Designing a minibinder against a Streptomyces acyl-CoA thioesterase

The target, an acyl-CoA thioesterase from Streptomyces: MSPNEPSPNEYSPDEASSGPPSSTDGPASRPPLGEPPSGPYSVDRLIRFQHCDPAGIVFYPQYLFMLNEVLEDWFEEHLGIDYAGMFTTRRIGIPTIRLECDFVGPSRVGDRVRFSLDLRRIGKSSFELHYLCAGVEKSDVRVRMRAVLVFMSLTSHTSVPVPEDIRAAMERCLNPATDPSADGAR

The starting minibinder, 67 residues long: GLRIRLDYDFEKDEVEITIDQDGKEITIKLNPDYDVKFKQVGNYLLIEIKKKGSDKILQILINNSFS

A model of the two together, with the target as the first chain:
């Protein structure tokens, strides 16, 4: 069954990535989510009515839309990679092949939250990100997410190695523990 | 709390969805023979799963509210 039938309002944003990657990693082998990331990249967002159900609580799939925006911002702002050009000119997509998301506590309309993104691993064609969403005022956790993404040719619909310019940028991020300025919130 | 896990095998166009809410776990394996829709129904996330050509719809409701 292909999950690509639903409309955007009826579909998780991570599953909206076109073109599947090739992968041998089994879903049952993934460990539970670990500690929240304290990586060097974060952005603050205002929770708006458009994110919420009628009770004013963020509707779960909206977190996935917001986290995808954070991923795009990370490519542009932190890696220095033209995200749109990657798709339109280079013809490379980055579909998600594994996603694990813990919804820990509610966010309400008007809340300010901080999304943090930490690069954990770079493979031949893949990379793993850990995300955290926490309230700005109390640093209380709302969502934890782990995602594995694969670089894929949009022409052949097969996985490709991480492009060298992107790999170089990602490798600069991969060792934040050896950089004293990498303690999160920038 | 609620945990959702997705694993996608694009060679087979198969997805596995695991939903764990308060220790009650459901695992669903889907292939191209199924249609899946995600809908907001009041305070719930509704997941509808239908095998193509069938009149039967499996519905899974997830409570979006914490209190």
């Amino acid at each position: 069954m292909s999950p690509n039938e639903p409309s955007p309002n009826e579909y998780s944003p991570d599953e909206a990535s076109s073109g599947p990657p090739s992968s041998t990693d089994g879903p049952a082998s993934r460990p539970p989510l670990g500690e929240p990331p304290s990586g060097p990249y974060s952005v603050d967002r205002l929770i708006r009515f458009q994110h919420c159900d009628p009770a004013g609580i963020v509707f779960y799939p909206q977190y996935l839309f917001m986290l995808n925006e954070v991923l795009e911002d990370w490519f542009e702002e932190h890696l220095g990679i033209d995200y749109a050009g990657m798709f339109t000119t280079r013809r490379i997509g980055i579909p998600t092949i594994r996603l694990e998301c813990d919804f820990v506590g509610p966010s309400r309309v008007g809340d300010r939250v901080r999304f943090s993104l930490d690069l954990r691993r770079i493979g031949k064609s893949s990379f793993e990100l850990h995300y955290l969403c926490a309230g700005v005022e109390k640093s209380d956790v709302r969502v934890r997410m782990r995602a594995v993404l694969v670089f894929m040719s949009l022409t052949s619909h097969t996985s490709v190695p991480v492009p060298e310019d992107i790999r170089a940028a990602m490798e600069r991020c991969l060792n934040p523990a050896t950089d004293p300025s990498a303690d999160g919130a920038r | 709390g609620l945990r959702i896990r997705l694993d996608y095998d694009f060679e087979k166009d198969e997805v596995e969805i695991t939903i764990d809410q308060d220790g009650k776990e459901i695992t669903i394996k889907l292939n191209p023979d199924y249609d899946v829709k995600f809908k907001q129904v009041g305070n719930y996330l509704l997941i509808e799963i239908k095998k193509k050509g069938s009149d039967k719809i499996l519905q899974i409701l997830i409570n979006n509210s914490f209190s």

The site centres on an exposed strand of the target. The binder's first strand lies alongside it, with binder Leu2, Ile4, Leu6 and Tyr8 making backbone hydrogen bonds to target Phe103, Cys101, Leu99 and Ile97, respectively. Binder Arg3 and Asp7 form salt bridges with target Asp102 and Arg98. Nearby, binder Gln40, Leu45, Asn64 and Phe66 cover a patch around target Asp53, Phe59, Tyr60 and Pro61.

All structures and outcomes here are model predictions, and none is an experimental measurement. Each design is made from the best one so far, called the parent, and every change is to the binder.

What is the call on Phe10→Asn: keep, cut, or indifferent?

Prediction: Cut; modelled binding worsens. In the parent, this loop phenylalanine only grazes target His157 and Ser159. With the smaller, polar asparagine, the binder has no reliable placement. Such light contact hardly explains the loss, though it suggests that the ring is useful here.

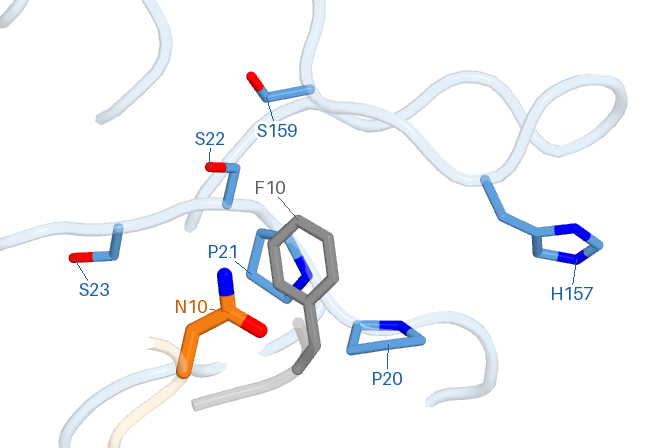
Phe10→Asn laid onto the parent's pose near target His157 and Ser159, with the old side chain gray, the new one orange and target residues blue. In every panel, a dashed line is a polar contact in that particular model; a bond that most other predictions lack is treated as absent in the text.

How does Asn64→Ala alter the way the binder recognises the target?

Prediction: Recognition worsens. From a binder loop, Asn64 hydrogen bonds to target Asp53 and rests against Tyr60. Alanine has no amide to make that bond, and the variant's pose is uncertain. The asparagine probably acts as a polar anchor.

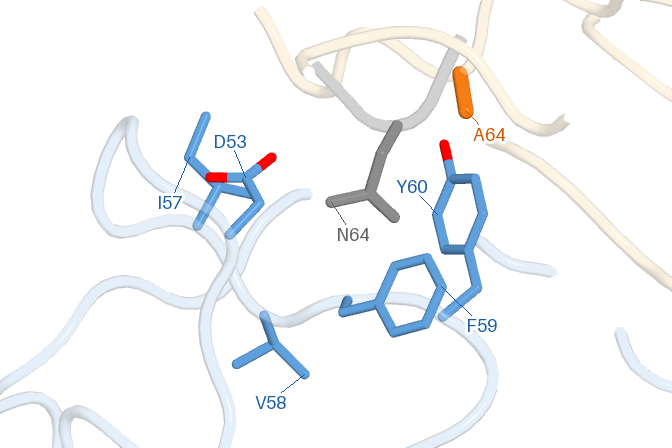
Asn64→Ala laid onto the parent's pose, beside target Asp53, Phe59 and Tyr60.

Is the Asp7→Pro + Phe66→Leu design better, worse, or the same as the parent?

Prediction: Worse. Binder Asp7 pairs with target Arg98, while the loop residue Phe66 lies against target Tyr60 and the stretch from Phe103 to Pro106. The variant cannot be placed with confidence. Proline removes a charge and suits strands poorly, and leucine offers less surface than a ring, so either change could be responsible.

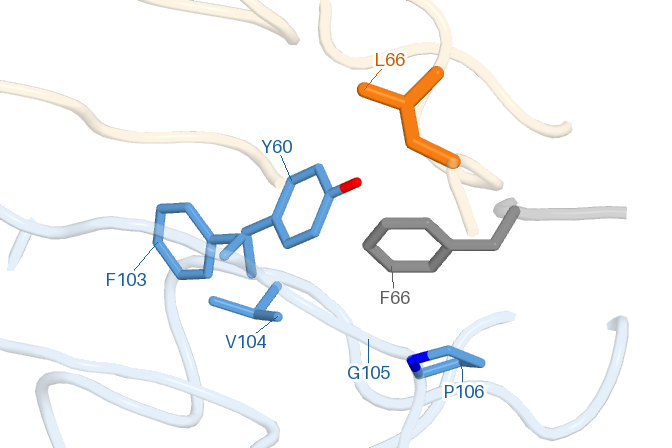
Phe66→Leu laid onto the parent's pose, among target Tyr60 and Phe103 through Pro106.

Keep, cut, or indifferent: which is it for Arg5→Lys + Asp33→Leu + Asp35→Glu?

Prediction: Cut; binding is expected to weaken. Binder Arg5, on the first strand, leans on target Glu100, whereas Asp33 in a loop and Asp35 on the fourth strand have no lasting contact. No dependable pose emerges afterward. Lysine and glutamate preserve charge while leucine removes one, but their effects cannot be separated.

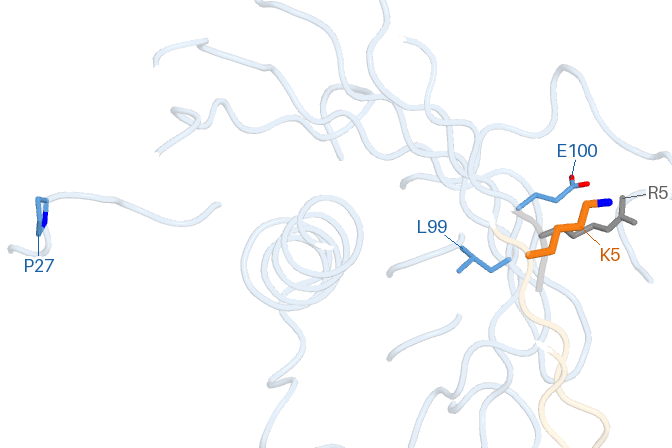
Arg5→Lys near target Pro27, Leu99 and Glu100.

What does Asp33→Glu do to recognition of the target?

Prediction: Recognition improves, and this design becomes the parent. The loop residue keeps its negative charge and grows by a methylene group. The binder shifts on the target, but neither side chain touches it consistently, so direct contacts do not explain the gain.

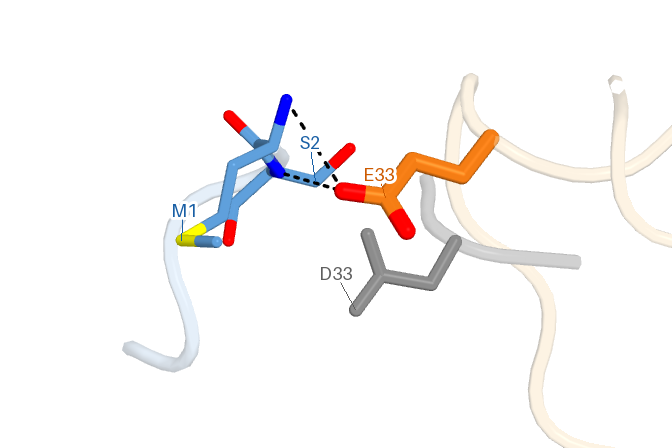
Asp33→Glu with target Met1 and Ser2.

Does Ile62→Val leave the design better, worse, or the same as the parent?

Prediction: Far worse. Ile62, on the binder's sixth strand, only brushes target Tyr60, yet trimming it by a methyl group leaves the pose unresolved. The cost seems too large for that contact and may reflect packing within the binder.

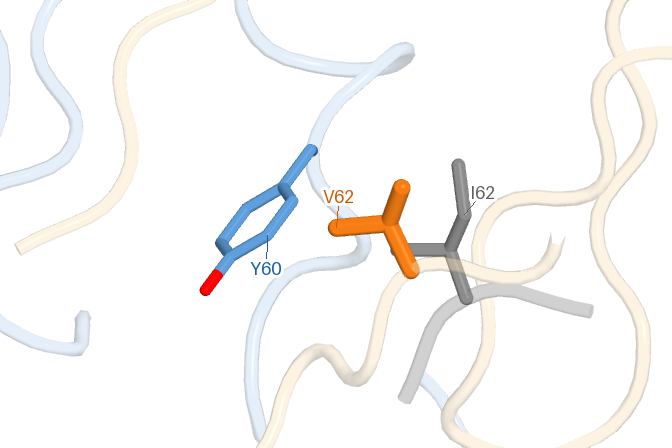
Ile62→Val beside target Tyr60.

What is the verdict on Asp13→Gly: keep, cut, or indifferent?

Prediction: Keep; computed binding improves, giving a new parent. Position 13, on the binder's second strand, has no stable target contact before or after. The pose moves, and binder Ile62 now settles against target Tyr60. Glycine's backbone freedom may ease the neighbouring turn and so help indirectly.

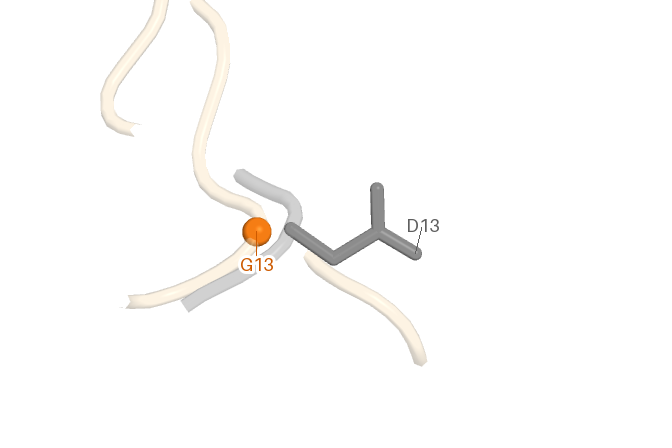
Asp13→Gly, with no target residue close enough to draw.

How does recognition respond to Phe10→Pro?

Prediction: Recognition worsens. In the current parent, binder Phe10 nestles among target Pro95, Ile97, Val150, Met152 and the loop from His157 to Ser159. Proline reaches only Ile97 and Met152, and the binder shifts. Its compact ring probably leaves much of this largely hydrophobic pocket unfilled.

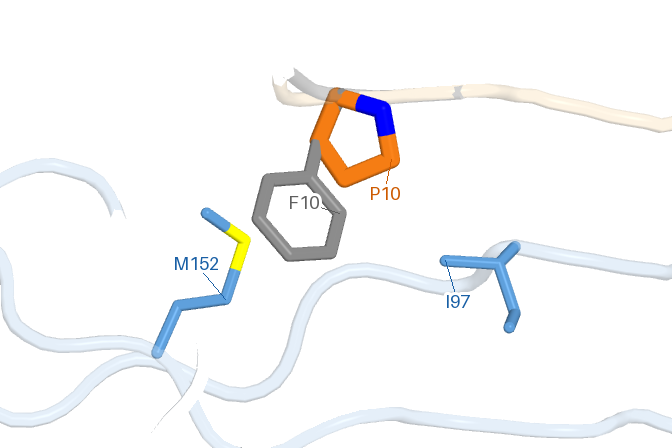
Phe10→Pro near target Ile97 and Met152, with the parent laid onto the new pose.

Against the parent, is Val15→Leu better, worse, or the same?

Prediction: Far worse. Val15 sits on the binder's second strand without regular target contact, and the leucine variant finds no convincing pose. The interface offers no explanation. Leucine is larger and less inclined to form strands, so it may disturb the binder's fold.

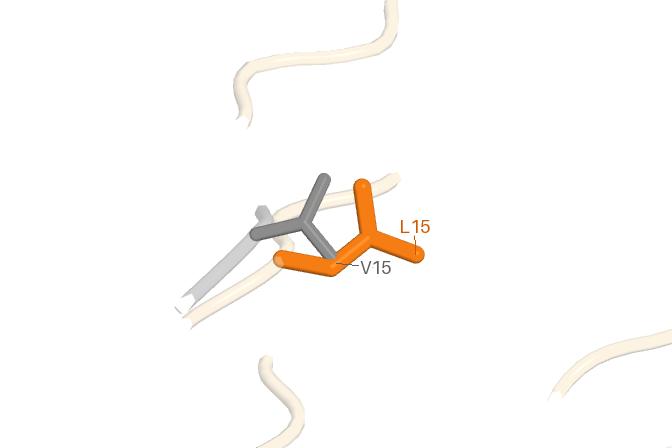
Val15→Leu laid onto the parent's pose, with no target residue near enough to show.

Give me a call on Asp20→Phe + Phe66→Tyr: keep, cut, or indifferent?

Prediction: Keep; modelled binding improves, and both changes pass into the parent. Binder Tyr66 retains the ring's contacts with target Tyr60 and Phe103 through Pro106, and adds a hydrogen bond to the backbone of Gly105. Position 20, on the binder's second strand, makes no persistent contact in either form. The pose shifts, and binder Ile62 leaves target Tyr60. The new bond is a plausible contributor, but neither change is tested alone.

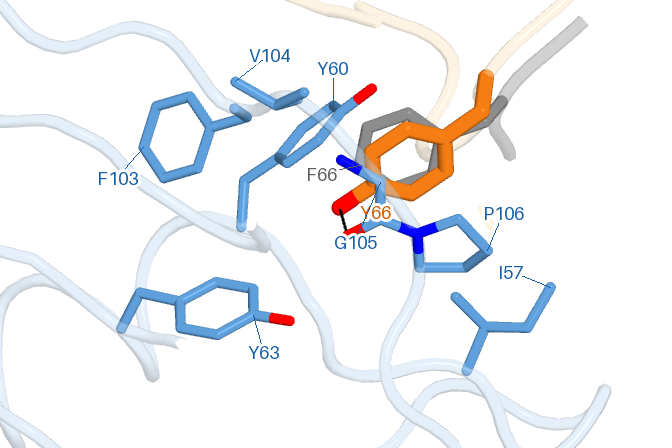
Phe66→Tyr among target Tyr60, Phe103, Gly105 and Pro106, with the parent laid onto the new pose.

How does Leu2→Tyr + Tyr66→Lys affect the binder's recognition of the target?

Prediction: Recognition worsens greatly. Binder Leu2 on the first strand and Tyr66 in the terminal loop both press on target Tyr60 and Phe103. With both replaced, the binder has no trustworthy position. Tyrosine may crowd position 2, and charged, flexible lysine may suit the aromatic patch poorly; either or both could matter.

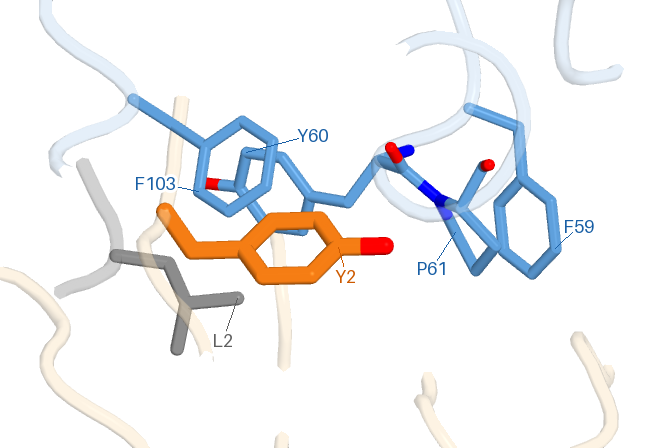
Leu2→Tyr laid onto the parent's pose, near target Phe59, Tyr60, Pro61 and Phe103.

Is Ile57→Pro + Tyr66→Glu better, worse, or the same as the parent?

Prediction: Worse. Glutamate at binder position 66 holds none of the tyrosine's contacts, while loop position 57 has no settled contact either way. In the shifted pose, binder Ser65 loses its backbone hydrogen bond to target Tyr60, although binder Ile62 regains contact with that residue. Losing the ring is a likely cause, but proline may also strain its loop.

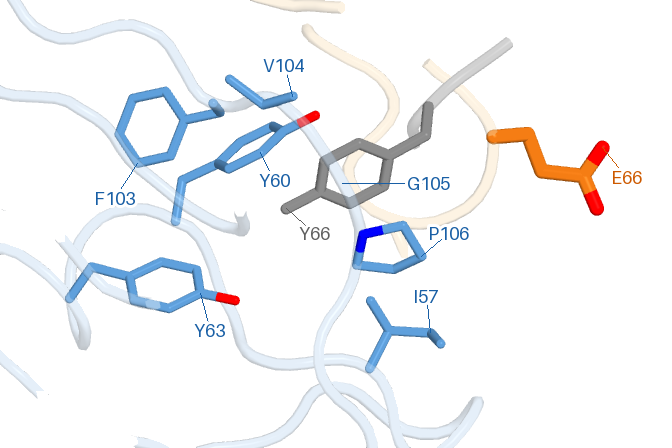
Tyr66→Glu with target Tyr60, Tyr63 and Phe103 through Pro106.

On the present parent, what is the call on Ile62→Val: keep, cut, or indifferent?

Prediction: Cut; predicted binding is again far worse. This time binder Ile62 has no sustained target contact, and valine still leaves the pose in doubt. The repeated result supports the inference that isoleucine helps maintain the binder's shape.

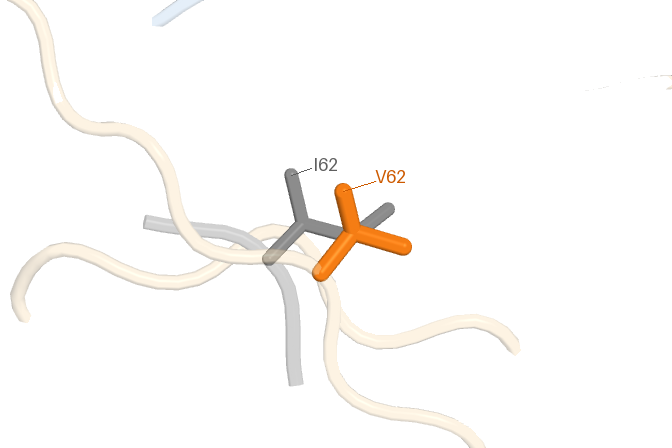
Ile62→Val, with no target residue within drawing distance.

What happens to recognition with Gln21→Glu + Glu48→Asp + Leu58→Tyr?

Prediction: Recognition worsens. The binder adopts a different pose. Its second-strand position 21 loses a faint contact with target Tyr60, and its sixth-strand position 58 gains one. Position 48, on the fifth strand, stays out of regular contact. Added negative charge, a shorter acid and a new ring arrive together, and these small contact differences do not identify a cause.

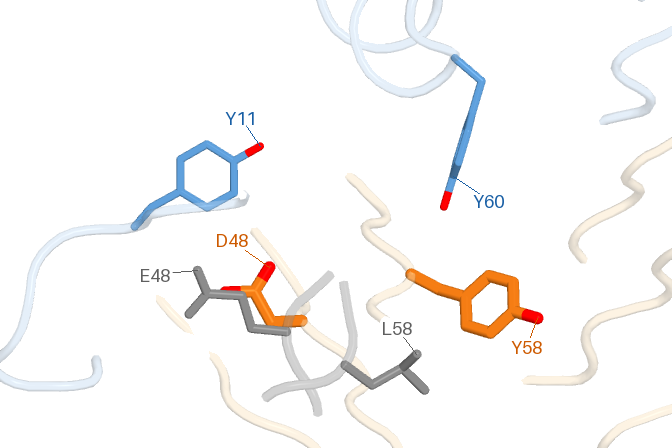
Leu58→Tyr and Glu48→Asp with target Tyr11 and Tyr60, the parent laid onto the new pose.

Compared with the parent, is Arg3→Phe + Ile57→Val + Leu58→Tyr better, worse, or the same?

Prediction: Better, and all these changes carry forward. On the binder's first strand, position 3 trades its salt bridge with target Asp102 for broad packing against Arg30, Pro31, Leu33 and Glu100 through Asp102. Binder Tyr58 meets target Tyr11, where leucine had no stable partner, and binder Ile60 joins it as the pose shifts. Position 57 still has no firm contact, and binder Tyr66 loses its hydrogen bond to target Gly105.

The added nonpolar packing plausibly outweighs the lost polar bonds. No change earns the credit alone, and Leu58→Tyr also appears in the preceding, poorer design.

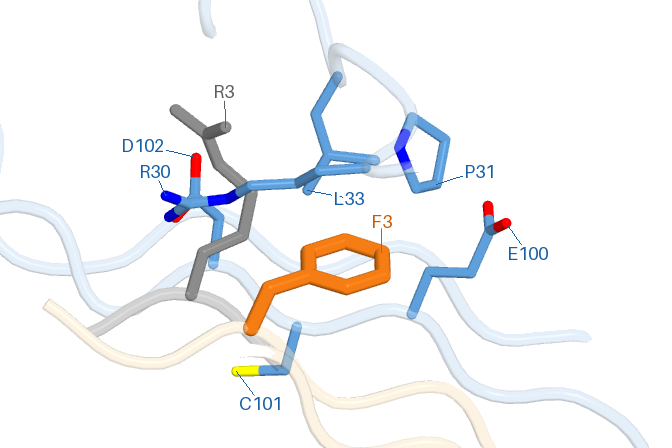
Arg3→Phe among target Arg30, Pro31, Leu33 and Glu100 through Asp102.

How does Arg5→Ile + Val15→Leu alter the way the binder recognises the target?

Prediction: Recognition worsens. Isoleucine at binder position 5 still touches target Glu100 but cannot form arginine's salt bridge with it. Position 15 remains without steady contact. Binder Leu6 and Asp7 gain packing against target Leu99 and Arg98, apparently too little to compensate. The lost charge pair may matter, but Val15→Leu is harmful by itself in an earlier parent.

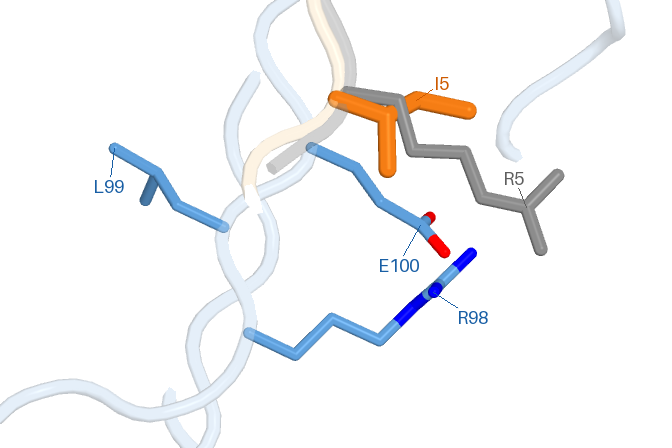
Arg5→Ile beside target Arg98, Leu99 and Glu100.

The best design overall carries Arg3→Phe + Asp13→Gly + Asp20→Phe + Asp33→Glu + Ile57→Val + Leu58→Tyr + Phe66→Tyr. It is predicted to be far better than the start, and its interface is modelled with confidence.

Its sequence: GLFIRLDYDFEKGEVEITIFQDGKEITIKLNPEYDVKFKQVGNYLLIEIKKKGSDKVYQILINNSYS

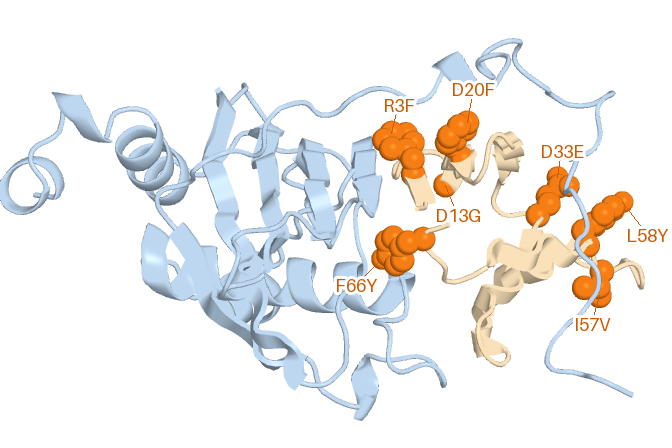
The whole final complex, with the target pale blue, the binder pale orange and side chains that differ from the start as orange spheres.

What does this target want from a binder? The predictions favor a strand whose positions 2, 4, 6 and 8 pair through the backbone with target Ile97 to Phe103. In the best design, binder Leu2 and Ile4 add hydrophobic packing, Phe3 reaches the target loop around Pro31, and Arg5 and Asp7 complement target Glu100 and Arg98.

Around that strand, they favor a large hydrophobic ring at binder position 10 for the pocket by target Ile97 and Met152, an aromatic residue at 66 against target Tyr60 and Phe103, and a hydrogen-bonding asparagine at 64 for target Asp53. The best design also sets binder Tyr58 and Ile60 against target Tyr11, and binder Phe20 against target Pro27 and Arg30.

The predictions disfavor shrinking binder Phe10 or Asn64, and every design without a ring at 66 fares worse, though each carries another change. They also favor retaining Val15 and Ile62, where even conservative replacements are costly despite little or no target contact in the parents tested.